# Nanobody design against UPF0201 protein DRO33_05315

The target was UPF0201 protein DRO33_05315 from unclassified Candidatus Bathyarchaeota.

Target sequence: MGRARKGGALREVEDLVATPVNPTEDPDKVRRAVENVLFGAEYELRSAGVGQVLVARARGLDALSKLRALIRMERISDAFRAALMSGVEGDRIVFYLNKQAAYVRHLSLSEPSGESPLGPIRFEVRCDDPKALIDWLAPRTV

Starting nanobody (both chains numbered sequentially): QVQLQESGGGLVQAGGSLRLSCAASGSKISNLPFGWYRQAPGKQREFVAISSDDITDYAGSVKGRFTISRDNAKNTVYLQMNSLEPEDTAVYYCNVIYRILQYWGQGTQVTVSA

Here is the predicted structure of the unmutated complex.
């Protein structure tokens, strides 16, 4: 059943992911945290004051396949769906993951600031049908 | 609906050790990600340690000195803190992730004197 990974008409999915790399963090571990939730991305480290920002860009539904698998494995589809829906802004979906949880291959939603001591992983997913993307990524289970 | 209660904090001289405990109630926390964070006066809460399954990670400032662990039979997680430094002075909070939500304890004070 490779049917769900295509998402039907969702062929122009673009992912922009960013997370701070603080001076006390290991950049390789920060990259691994992003790699645990994003497949097939191109990475760039950018200077930002005294630290850096890791930027990752990916395309297509396959880039979100690791995230989808974690959502299913942890049985959090309905809760994650609610967060995705609240993050819809026109043709994009914005949400935030806890970076430390991602490093240990677990999902925890984060706020843009405050509750993420080392900064969150920010996802910005662009597509022509955000609701269809959300249905594929975090389907209703009840 | 997990409730967490930290204990084991106190006053210790530099170079000393403390073992913090975090007892969970309301739900079993076995096989859930758990971590420790700390907050010094006037600073934001900062990451100390996290563990899940076969992966464990530490903040660079505590690596080699602190060890995170759990006892599933007691539904309790621990932070063994060795070679304590005055810069480790903070309120320490345990944290558990359950169904995408983070649950926090009330914190326990650790004070390290020079």
């Amino acid at each position: 059943m490779g049917r769900a990974r295509k998402g039907g008409a969702l062929r122009e999915v673009e992912d922009l992911v960013a997370t701070p790399v603080n001076p006390t963090e290991d950049p390789d571990k920060v990259r691994r945290a992003v790699e645990n939730v994003l497949f097939g991305a191109e990475y760039e480290l950018r200077s930002a004051g005294v630290g850096q920002v890791l930027v990752a860009r990916a395309r297509g539904l396959d880039a979100l396949s690791k995230l989808r698998a974690l959502i299913r494995m942890e049985r959090i589809s309905d809760a994650f769906r609610a967060a995705l829906m609240s993050g819809v802004e026109g043709d994009r979906i914005v949400f935030y993951l806890n970076k430390q949880a991602a490093y240990v291959r677990h999902l925890s939603l984060s706020e843009p600031s405050g509750e993420s001591p080392l900064g969150p992983i920010r996802f910005e997913v662009r597509c022509d049908d955000p609701k269809a993307l959300i249905d594929w990524l975090a389907p209703r289970t009840v | 609906q997990v409730q967490l209660q930290e204990s084991g904090g106190g006053l210790v001289q530099a170079g000393g050790s403390l073992r913090l405990s975090c007892a969970a109630s309301g739900s079993k926390i076995s096989n859930l990600p758990f971590g420790w964070y700390r907050q010094a006066p006037g600073k934001q809460r900062e990451f100390v340690a996290i563990s899940s399954d076969d992966i464990t990670d530490y903040a660079g400032s505590v690596k080699g000195r602190f060890t995170i662990s759990r006892d599933n039979a007691k539904n309790t997680v621990y932070l063994q803190m060795n070679s304590l430094e005055p810069e480790d002075t903070a309120v320490y909070y345990c944290n558990v992730i359950y169904r995408i939500l983070q649950y926090w304890g009330q914190g326990t004070q650790v004070t390290v004197s020079a």

All complexes were modelled, and every binding outcome is a prediction drawn from those models rather than a measurement.

## Variant 1: Pro33Arg

Pro33Arg, in the binder's CDR1, reduced predicted binding. The proline had rested against target His106, whereas the arginine variant could not be docked reliably. A long, charged side chain may have been too much for this spot. The starting design remained the parent sequence.

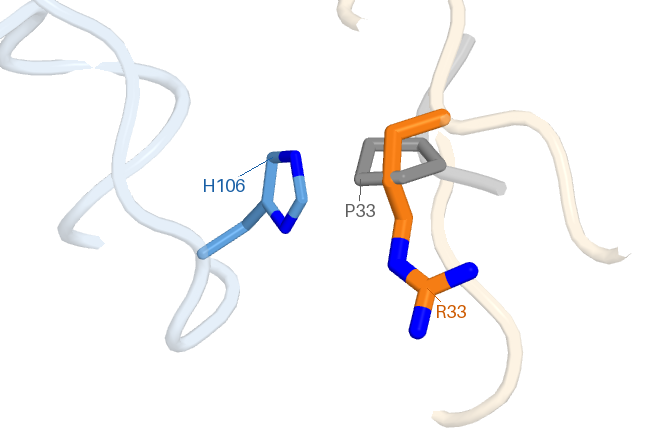
Pro33Arg beside target His106, with the old side chain in gray, the new one in orange and the target in blue. Here and below, any dashes link polar atoms that lie close in one sampled model; a bond that most other predictions lack is treated as absent in the text.

## Variant 2: Leu101Arg

The CDR3 mutation Leu101Arg gave a predicted gain. The leucine had made no consistent contact with the target, and the arginine only grazed target Ser108, so contacts explained little. A charged residue may simply have suited a largely unburied position better. This variant became the parent sequence.

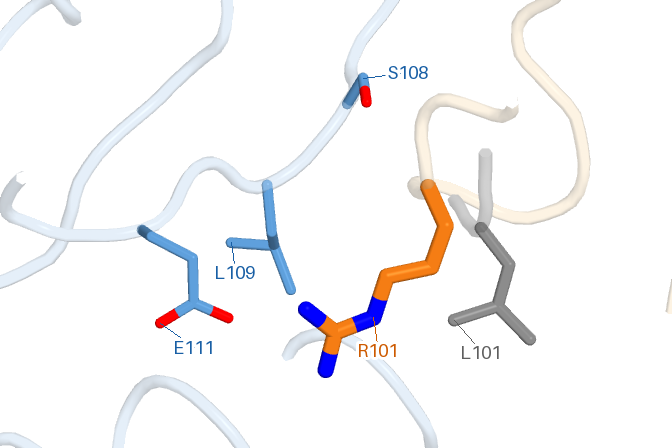
Leu101Arg with target Ser108, Leu109 and Glu111.

## Variant 3: Ile100Leu

With Ile100Leu in CDR3, the modelled interaction got stronger. The isoleucine had touched target Ile76, Ala79 and Leu109, with backbone hydrogen bonds to Ser108 and Leu109. Leucine preserved all of this and added packing against target Phe80, Leu107 and Ser108. Branching one carbon farther from the backbone apparently fitted this hydrophobic pocket better, and the mutation was kept.

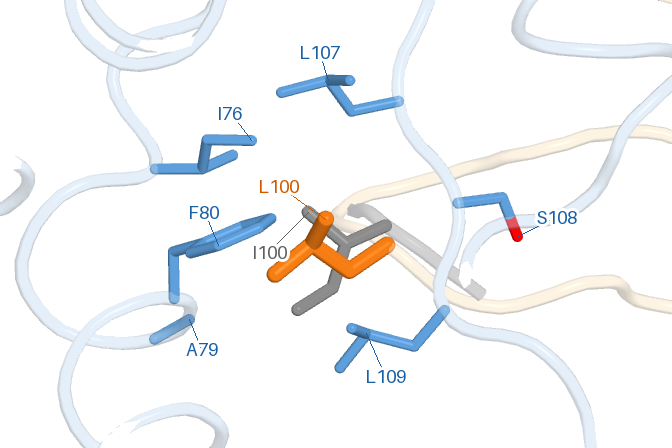
Ile100Leu among target Ile76, Ala79, Phe80, Leu107, Ser108 and Leu109.

## Variant 4: Ser52Asp and Ile97Thr

Combining Ser52Asp in CDR2 with Ile97Thr in CDR3 caused a large predicted loss. In the parent sequence, Ser52 lay against target Val104 and hydrogen-bonded to His106, while Ile97 contacted target Ala101 and Ser108. The variant had no dependable binding pose. Both mutations put more polar groups beside nonpolar target side chains, a plausible cost, but their effects could not be separated. Neither was kept.

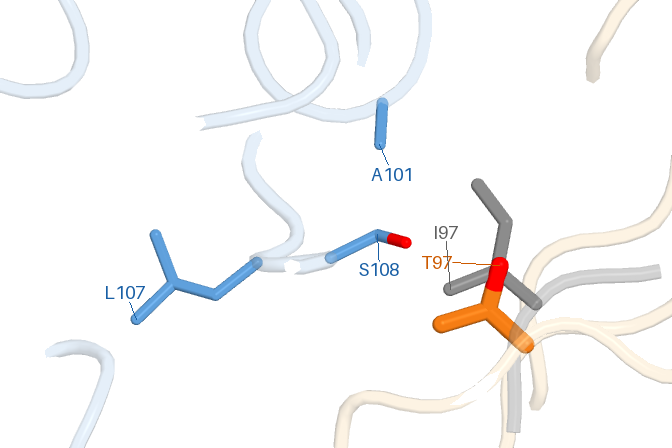
Ile97Thr with target Ala101, Leu107 and Ser108.

## Variant 5: Asp54Trp

Computed binding went down with Asp54Trp in CDR2. The aspartate had formed a salt bridge with target Arg105, and the tryptophan merely brushed Val104 and Arg105. A charge pair had seemingly been traded for a large ring that found little to lie against, so Asp54 stayed.

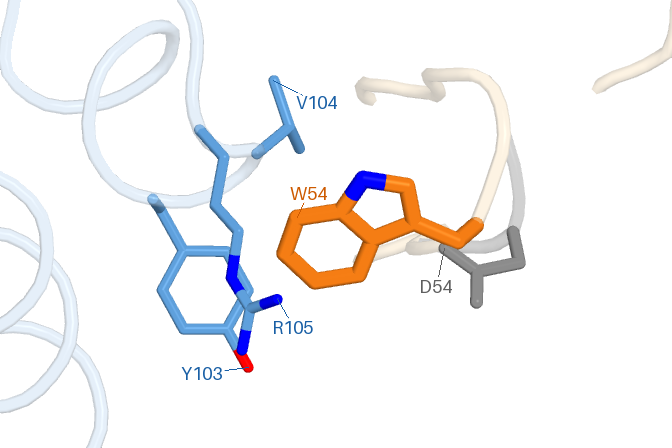
Asp54Trp near target Tyr103, Val104 and Arg105.

## Variant 6: Asp53Tyr and Asp57Tyr

The CDR2 pair Asp53Tyr and Asp57Tyr left predicted binding essentially unchanged. Asp53 had only skimmed target His106, and its replacement made no lasting contact. Tyr57 still lay against target Lys29 and Tyr103 but could not form the aspartate's salt bridge to Lys29. That bridge therefore looked dispensable, although the two mutations could have offset each other. The parent sequence was retained.

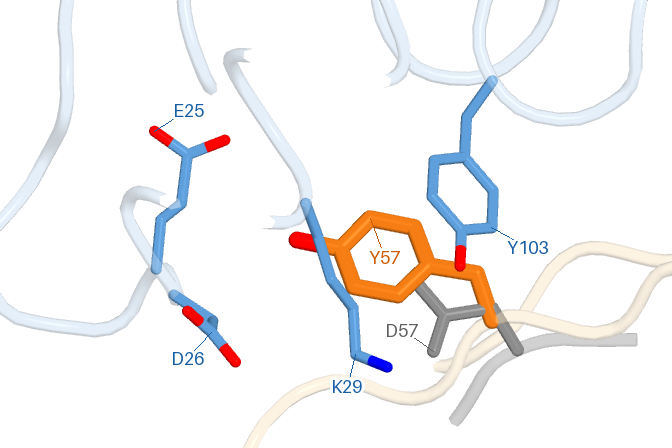
Asp57Tyr with target Glu25, Asp26, Lys29 and Tyr103.

## Variant 7: Tyr58Ser and Leu100Ser

A variant carrying Tyr58Ser in CDR2 and Leu100Ser in CDR3 was predicted to bind much more weakly. Position 58 had marginal contact with target Lys29 before and after. Ser100 hydrogen-bonded to the backbone of target Leu109, but of the leucine's packing partners only Ile76 remained. The emptied pocket was the likelier cause, though it was not tested alone. Both mutations were discarded.

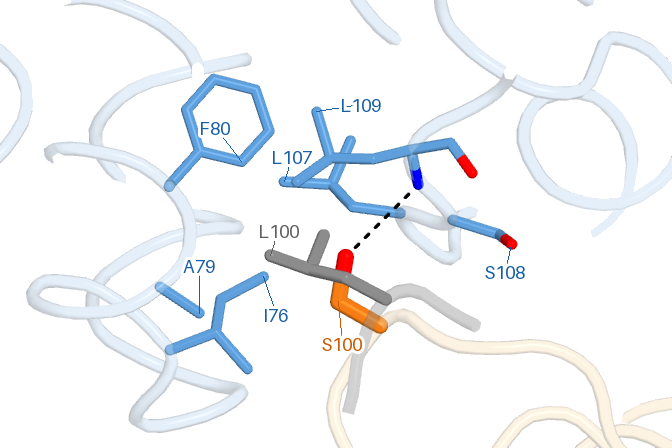
Leu100Ser among target Ile76, Ala79, Phe80, Leu107, Ser108 and Leu109.

## Variant 8: Ile97Val

Ile97Val, in CDR3, weakened the modelled interaction. Shorter by one carbon, valine still reached target Ser108 but no longer Ala101, and the backbone hydrogen bond from binder Leu100 to target Ser108 also disappeared. In this parent sequence, the isoleucine's extra reach appeared to help seat the loop, and Ile97 was retained.

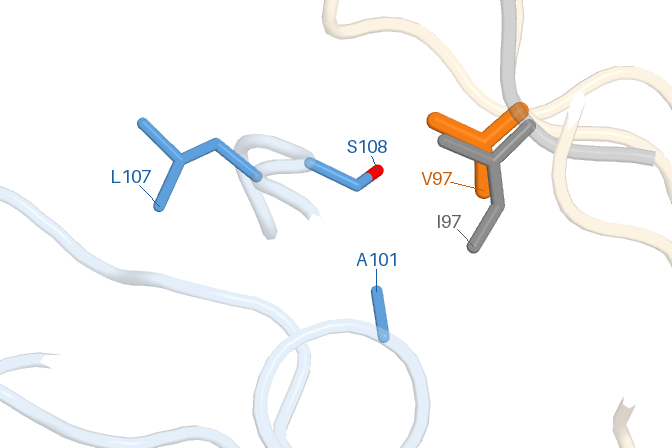
Ile97Val beside target Ala101, Leu107 and Ser108.

## Variant 9: Leu100Tyr

Computed binding fell sharply with Leu100Tyr in CDR3. Tyrosine held the backbone hydrogen bonds and the contacts with target Ile76, Ala79 and Leu109, but lost the packing against Phe80, Leu107 and Ser108. New contacts from binder Arg45 and Trp104 to target Pro117 did not compensate. The flat, hydroxyl-tipped ring probably matched the pocket poorly, and leucine stayed.

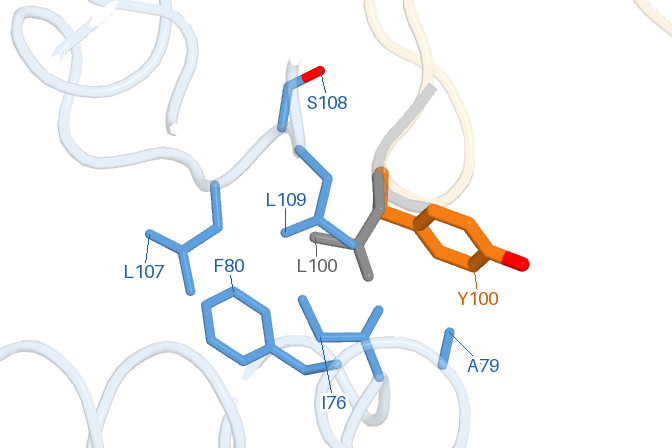
Leu100Tyr among target Ile76, Ala79, Phe80, Leu107, Ser108 and Leu109.

## Variant 10: Ile55Met and Arg99Trp

Together, Ile55Met in CDR2 and Arg99Trp in CDR3 produced a predicted loss. Methionine touched the same target residues as isoleucine: Tyr103, Val104 and Arg105. Tryptophan settled against target Arg75 and Ile76, which the arginine had only grazed. Binder Ser52 also switched its hydrogen bond from target His106 to the backbone of Val104. These contacts did not clearly account for the loss, and the pair was dropped.

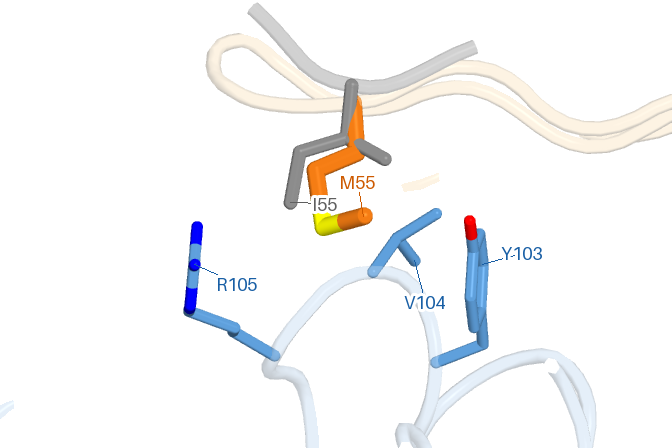
Ile55Met with target Tyr103, Val104 and Arg105.

## Variant 11: Ser52Trp

Predicted binding was reduced by Ser52Trp in CDR2. The tryptophan spread across target Val104, Arg105 and His106, replacing the serine's contact with Val104 and hydrogen bond to His106. Wider contact brought no benefit, possibly because the ring crowded the loop where it approached the target. The parent sequence stood.

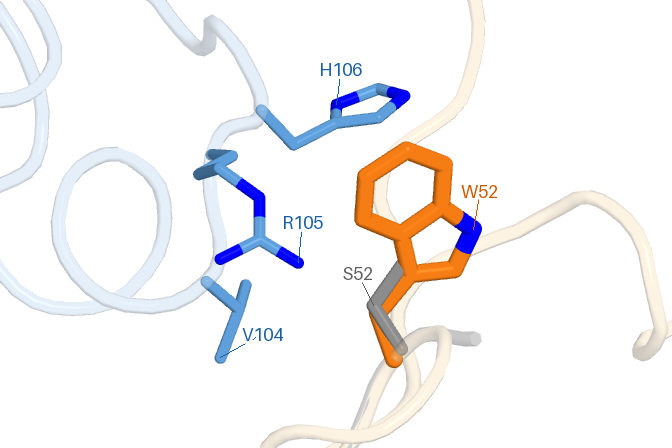
Ser52Trp against target Val104, Arg105 and His106.

## Variant 12: Pro33Ala and Ser52Gly

The variant with Pro33Ala in CDR1 and Ser52Gly in CDR2 was predicted to bind more tightly. Alanine maintained the contact with target His106, while glycine gave up the serine's hydrogen bond and only lightly touched Val104 and His106. Binder Asp53 gained packing and a salt bridge with target Arg105, although Leu100 lost its backbone hydrogen bond to target Ser108. Smaller residues may have let the loops settle more favorably. Neither mutation could be credited alone, and both were carried forward.

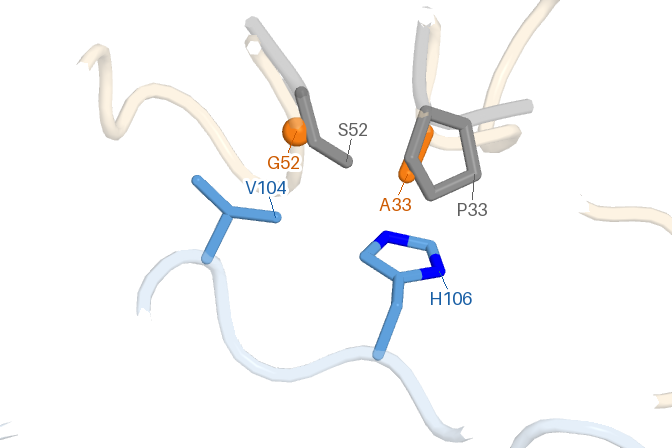
Ser52Gly and Pro33Ala beside target Val104 and His106.

## Variant 13: Asp53Leu

The modelled interaction got weaker with Asp53Leu in CDR2. The packing and salt bridge with target Arg105 were lost, and leucine made only glancing contact with His106. Binder Leu100 regained its backbone hydrogen bond to target Ser108, which was not enough. A hydrophobic side chain left mostly unburied may have been unfavorable here, and Asp53 was retained.

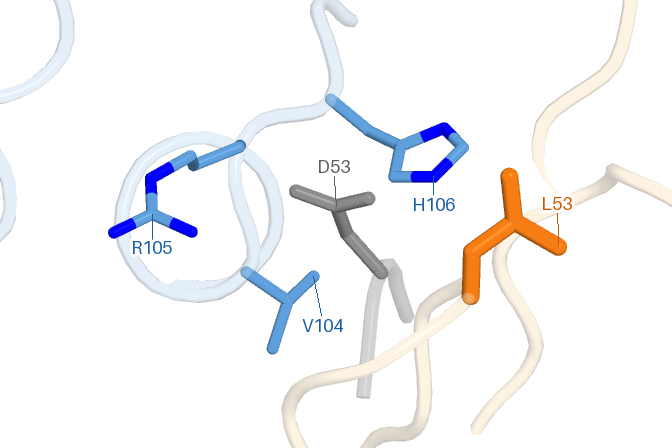
Asp53Leu near target Val104, Arg105 and His106.

## Variant 14: Asp57Leu

Computed binding went up with Asp57Leu in CDR2. The aspartate had touched target Tyr103 and formed a salt bridge with Lys29, whereas leucine packed against both. The tyrosine ring and the lysine's hydrocarbon stem offer nonpolar surface, which an aliphatic side chain probably used to better effect than a carboxylate. Leu57 joined the parent sequence.

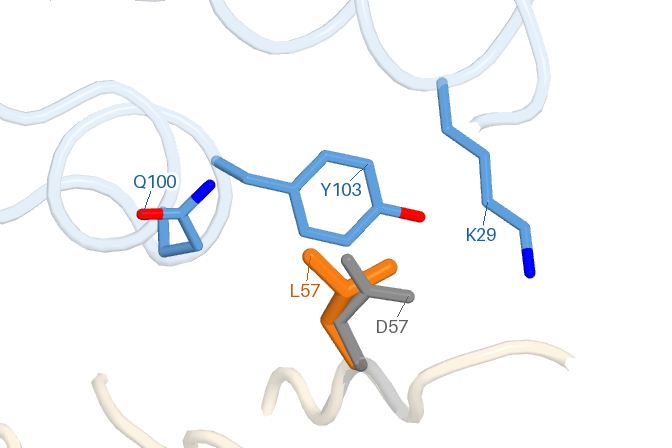
Asp57Leu with target Lys29, Gln100 and Tyr103.

## Variant 15: Asp53Gly

Asp53Gly, in CDR2, made no appreciable difference to predicted binding. Like leucine, glycine lost the salt bridge to target Arg105 and hardly reached His106, but this time binder Asn31 gained a backbone hydrogen bond to target His106. The bridge was apparently replaceable, so its loss alone was unlikely to explain Asp53Leu. The parent sequence kept its aspartate.

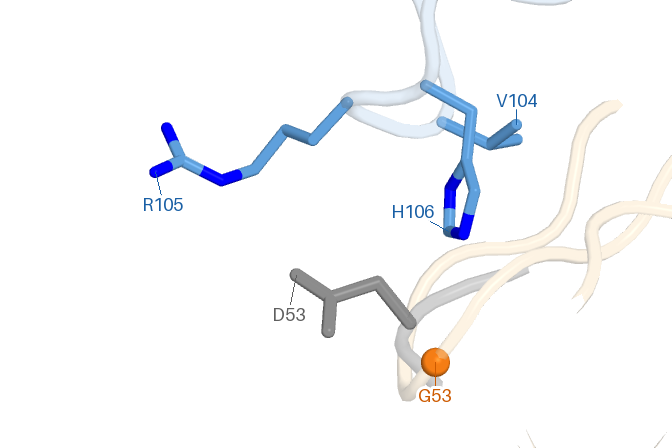
Asp53Gly near target Val104, Arg105 and His106.

## Variant 16: Ile55Thr and Ile97Val

With Ile55Thr in CDR2 and Ile97Val in CDR3, computed binding stayed about level. Threonine preserved contact with target Tyr103 and Val104 and hydrogen-bonded to Arg105, whose salt bridge passed from binder Asp53 to Asp54. Valine again lost target Ala101, and binder Leu100 lost its packing against target Ser108. Since Ile97Val alone had been unfavorable, the threonine may have offset it, though the parent sequence had also changed since then. Neither mutation was adopted.

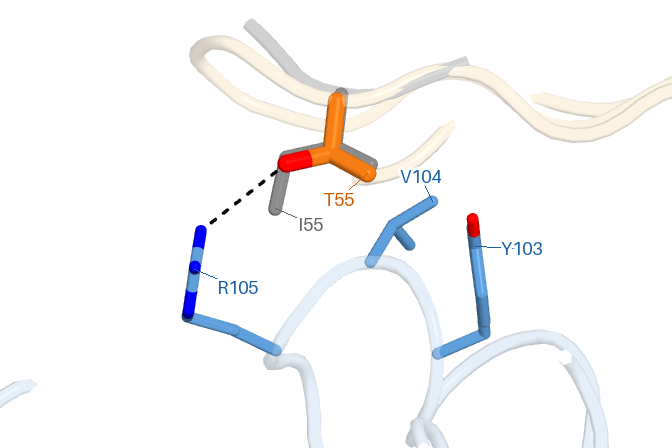
Ile55Thr with target Tyr103, Val104 and Arg105.

## Variant 17: Ile55Leu and Arg99Asp

Ile55Leu in CDR2 and Arg99Asp in CDR3 together improved predicted binding. Leucine stayed against target Val104 and Arg105 but left Tyr103. Asp99 lightly touched target Ile76 and Ala79, much as the arginine had touched Ile76. New contacts arose elsewhere: binder Tyr37 with target Glu115, binder Ile50 with target Ala101, and binder Leu57 with target Gln100. The gain may have reflected a reseating of the whole nanobody, and it could not be assigned to either mutation. Both were kept.

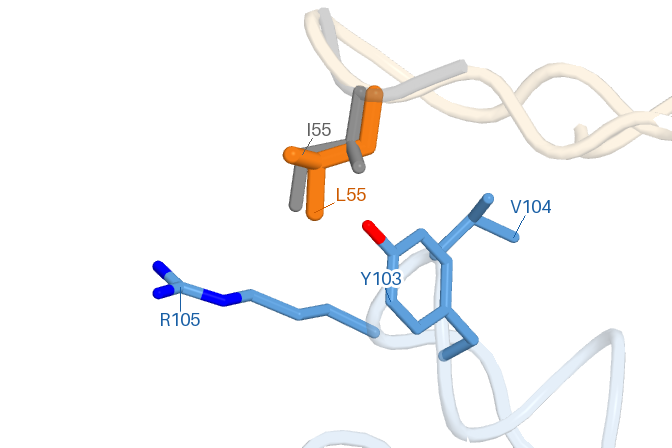
Ile55Leu with target Tyr103, Val104 and Arg105.

## Variant 18: Leu55Ser and Leu100Tyr

Leu55Ser in CDR2, paired with Leu100Tyr in CDR3, gave a predicted loss. Serine gave up the packing against target Val104 and Arg105, only skimming Tyr103 and Val104. Tyrosine reached target Glu74 and hydrogen-bonded to the backbone of Ile71, keeping Phe80, Leu107 and Leu109 but losing Ile76, Ala79 and Ser108. Binder Tyr37 and Gln102 also lost contact with target Glu115. The result agreed with tyrosine's earlier poor fit, although the serine may have contributed. Neither mutation was kept.

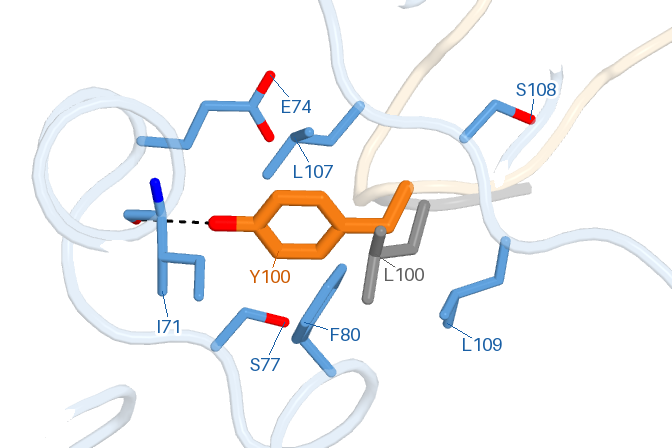
Leu100Tyr among target Ile71, Glu74, Ser77, Phe80, Leu107, Ser108 and Leu109.

## The final design

Variant 17 was the best design overall, with a confidently modelled interface and far stronger predicted binding than the starting nanobody. It carried Pro33Ala, Ser52Gly, Ile55Leu, Asp57Leu, Arg99Asp, Ile100Leu and Leu101Arg.

Final sequence: QVQLQESGGGLVQAGGSLRLSCAASGSKISNLAFGWYRQAPGKQREFVAISGDDLTLYAGSVKGRFTISRDNAKNTVYLQMNSLEPEDTAVYYCNVIYDLRQYWGQGTQVTVSA

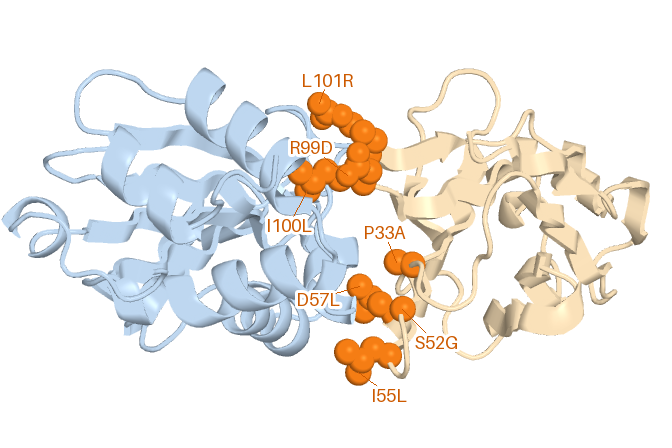
The whole final complex, with the target in pale blue, the binder in pale orange and side chains that differ from the start as orange spheres.

## What the predictions favored

The clearest preference was for leucine at binder position 100, filling the pocket formed by target Ile76, Ala79, Phe80 and Leu107 to Leu109 while pairing its backbone with Leu109. Isoleucine served less well, and every variant with serine or tyrosine there lost predicted binding. Nearby, binder Ile97 was best left long enough to reach target Ala101. Arginine was favored over leucine at binder position 101, despite minimal contact.

Along target Gln100 to Arg105, the predictions favored medium-sized aliphatic side chains from binder Ile50, Leu55 and Leu57. Leu57 did better than an aspartate paired with target Lys29. The evidence at position 55 was looser, because it never changed alone and threonine appeared tolerable. The binder's framework completed the interface, with Phe47 against target Gln100 and Leu118, Gln44 against Pro117, and Tyr37 and Arg45 joining CDR3 Gln102 at Glu115. These residues were never varied.

Facing target Val104 and His106, small residues were favored at binder positions 33 and 52, with alanine and glycine succeeding as a pair. Aspartates suited binder positions 53 and 54 near target Arg105, although Asp53 was replaceable by glycine and hydrogen-bonded to target His106 in the final model. The mutations to avoid, by these predictions, were arginine at 33, tryptophan at 52 or 54, leucine at 53, and anything that left the pocket around position 100 poorly filled.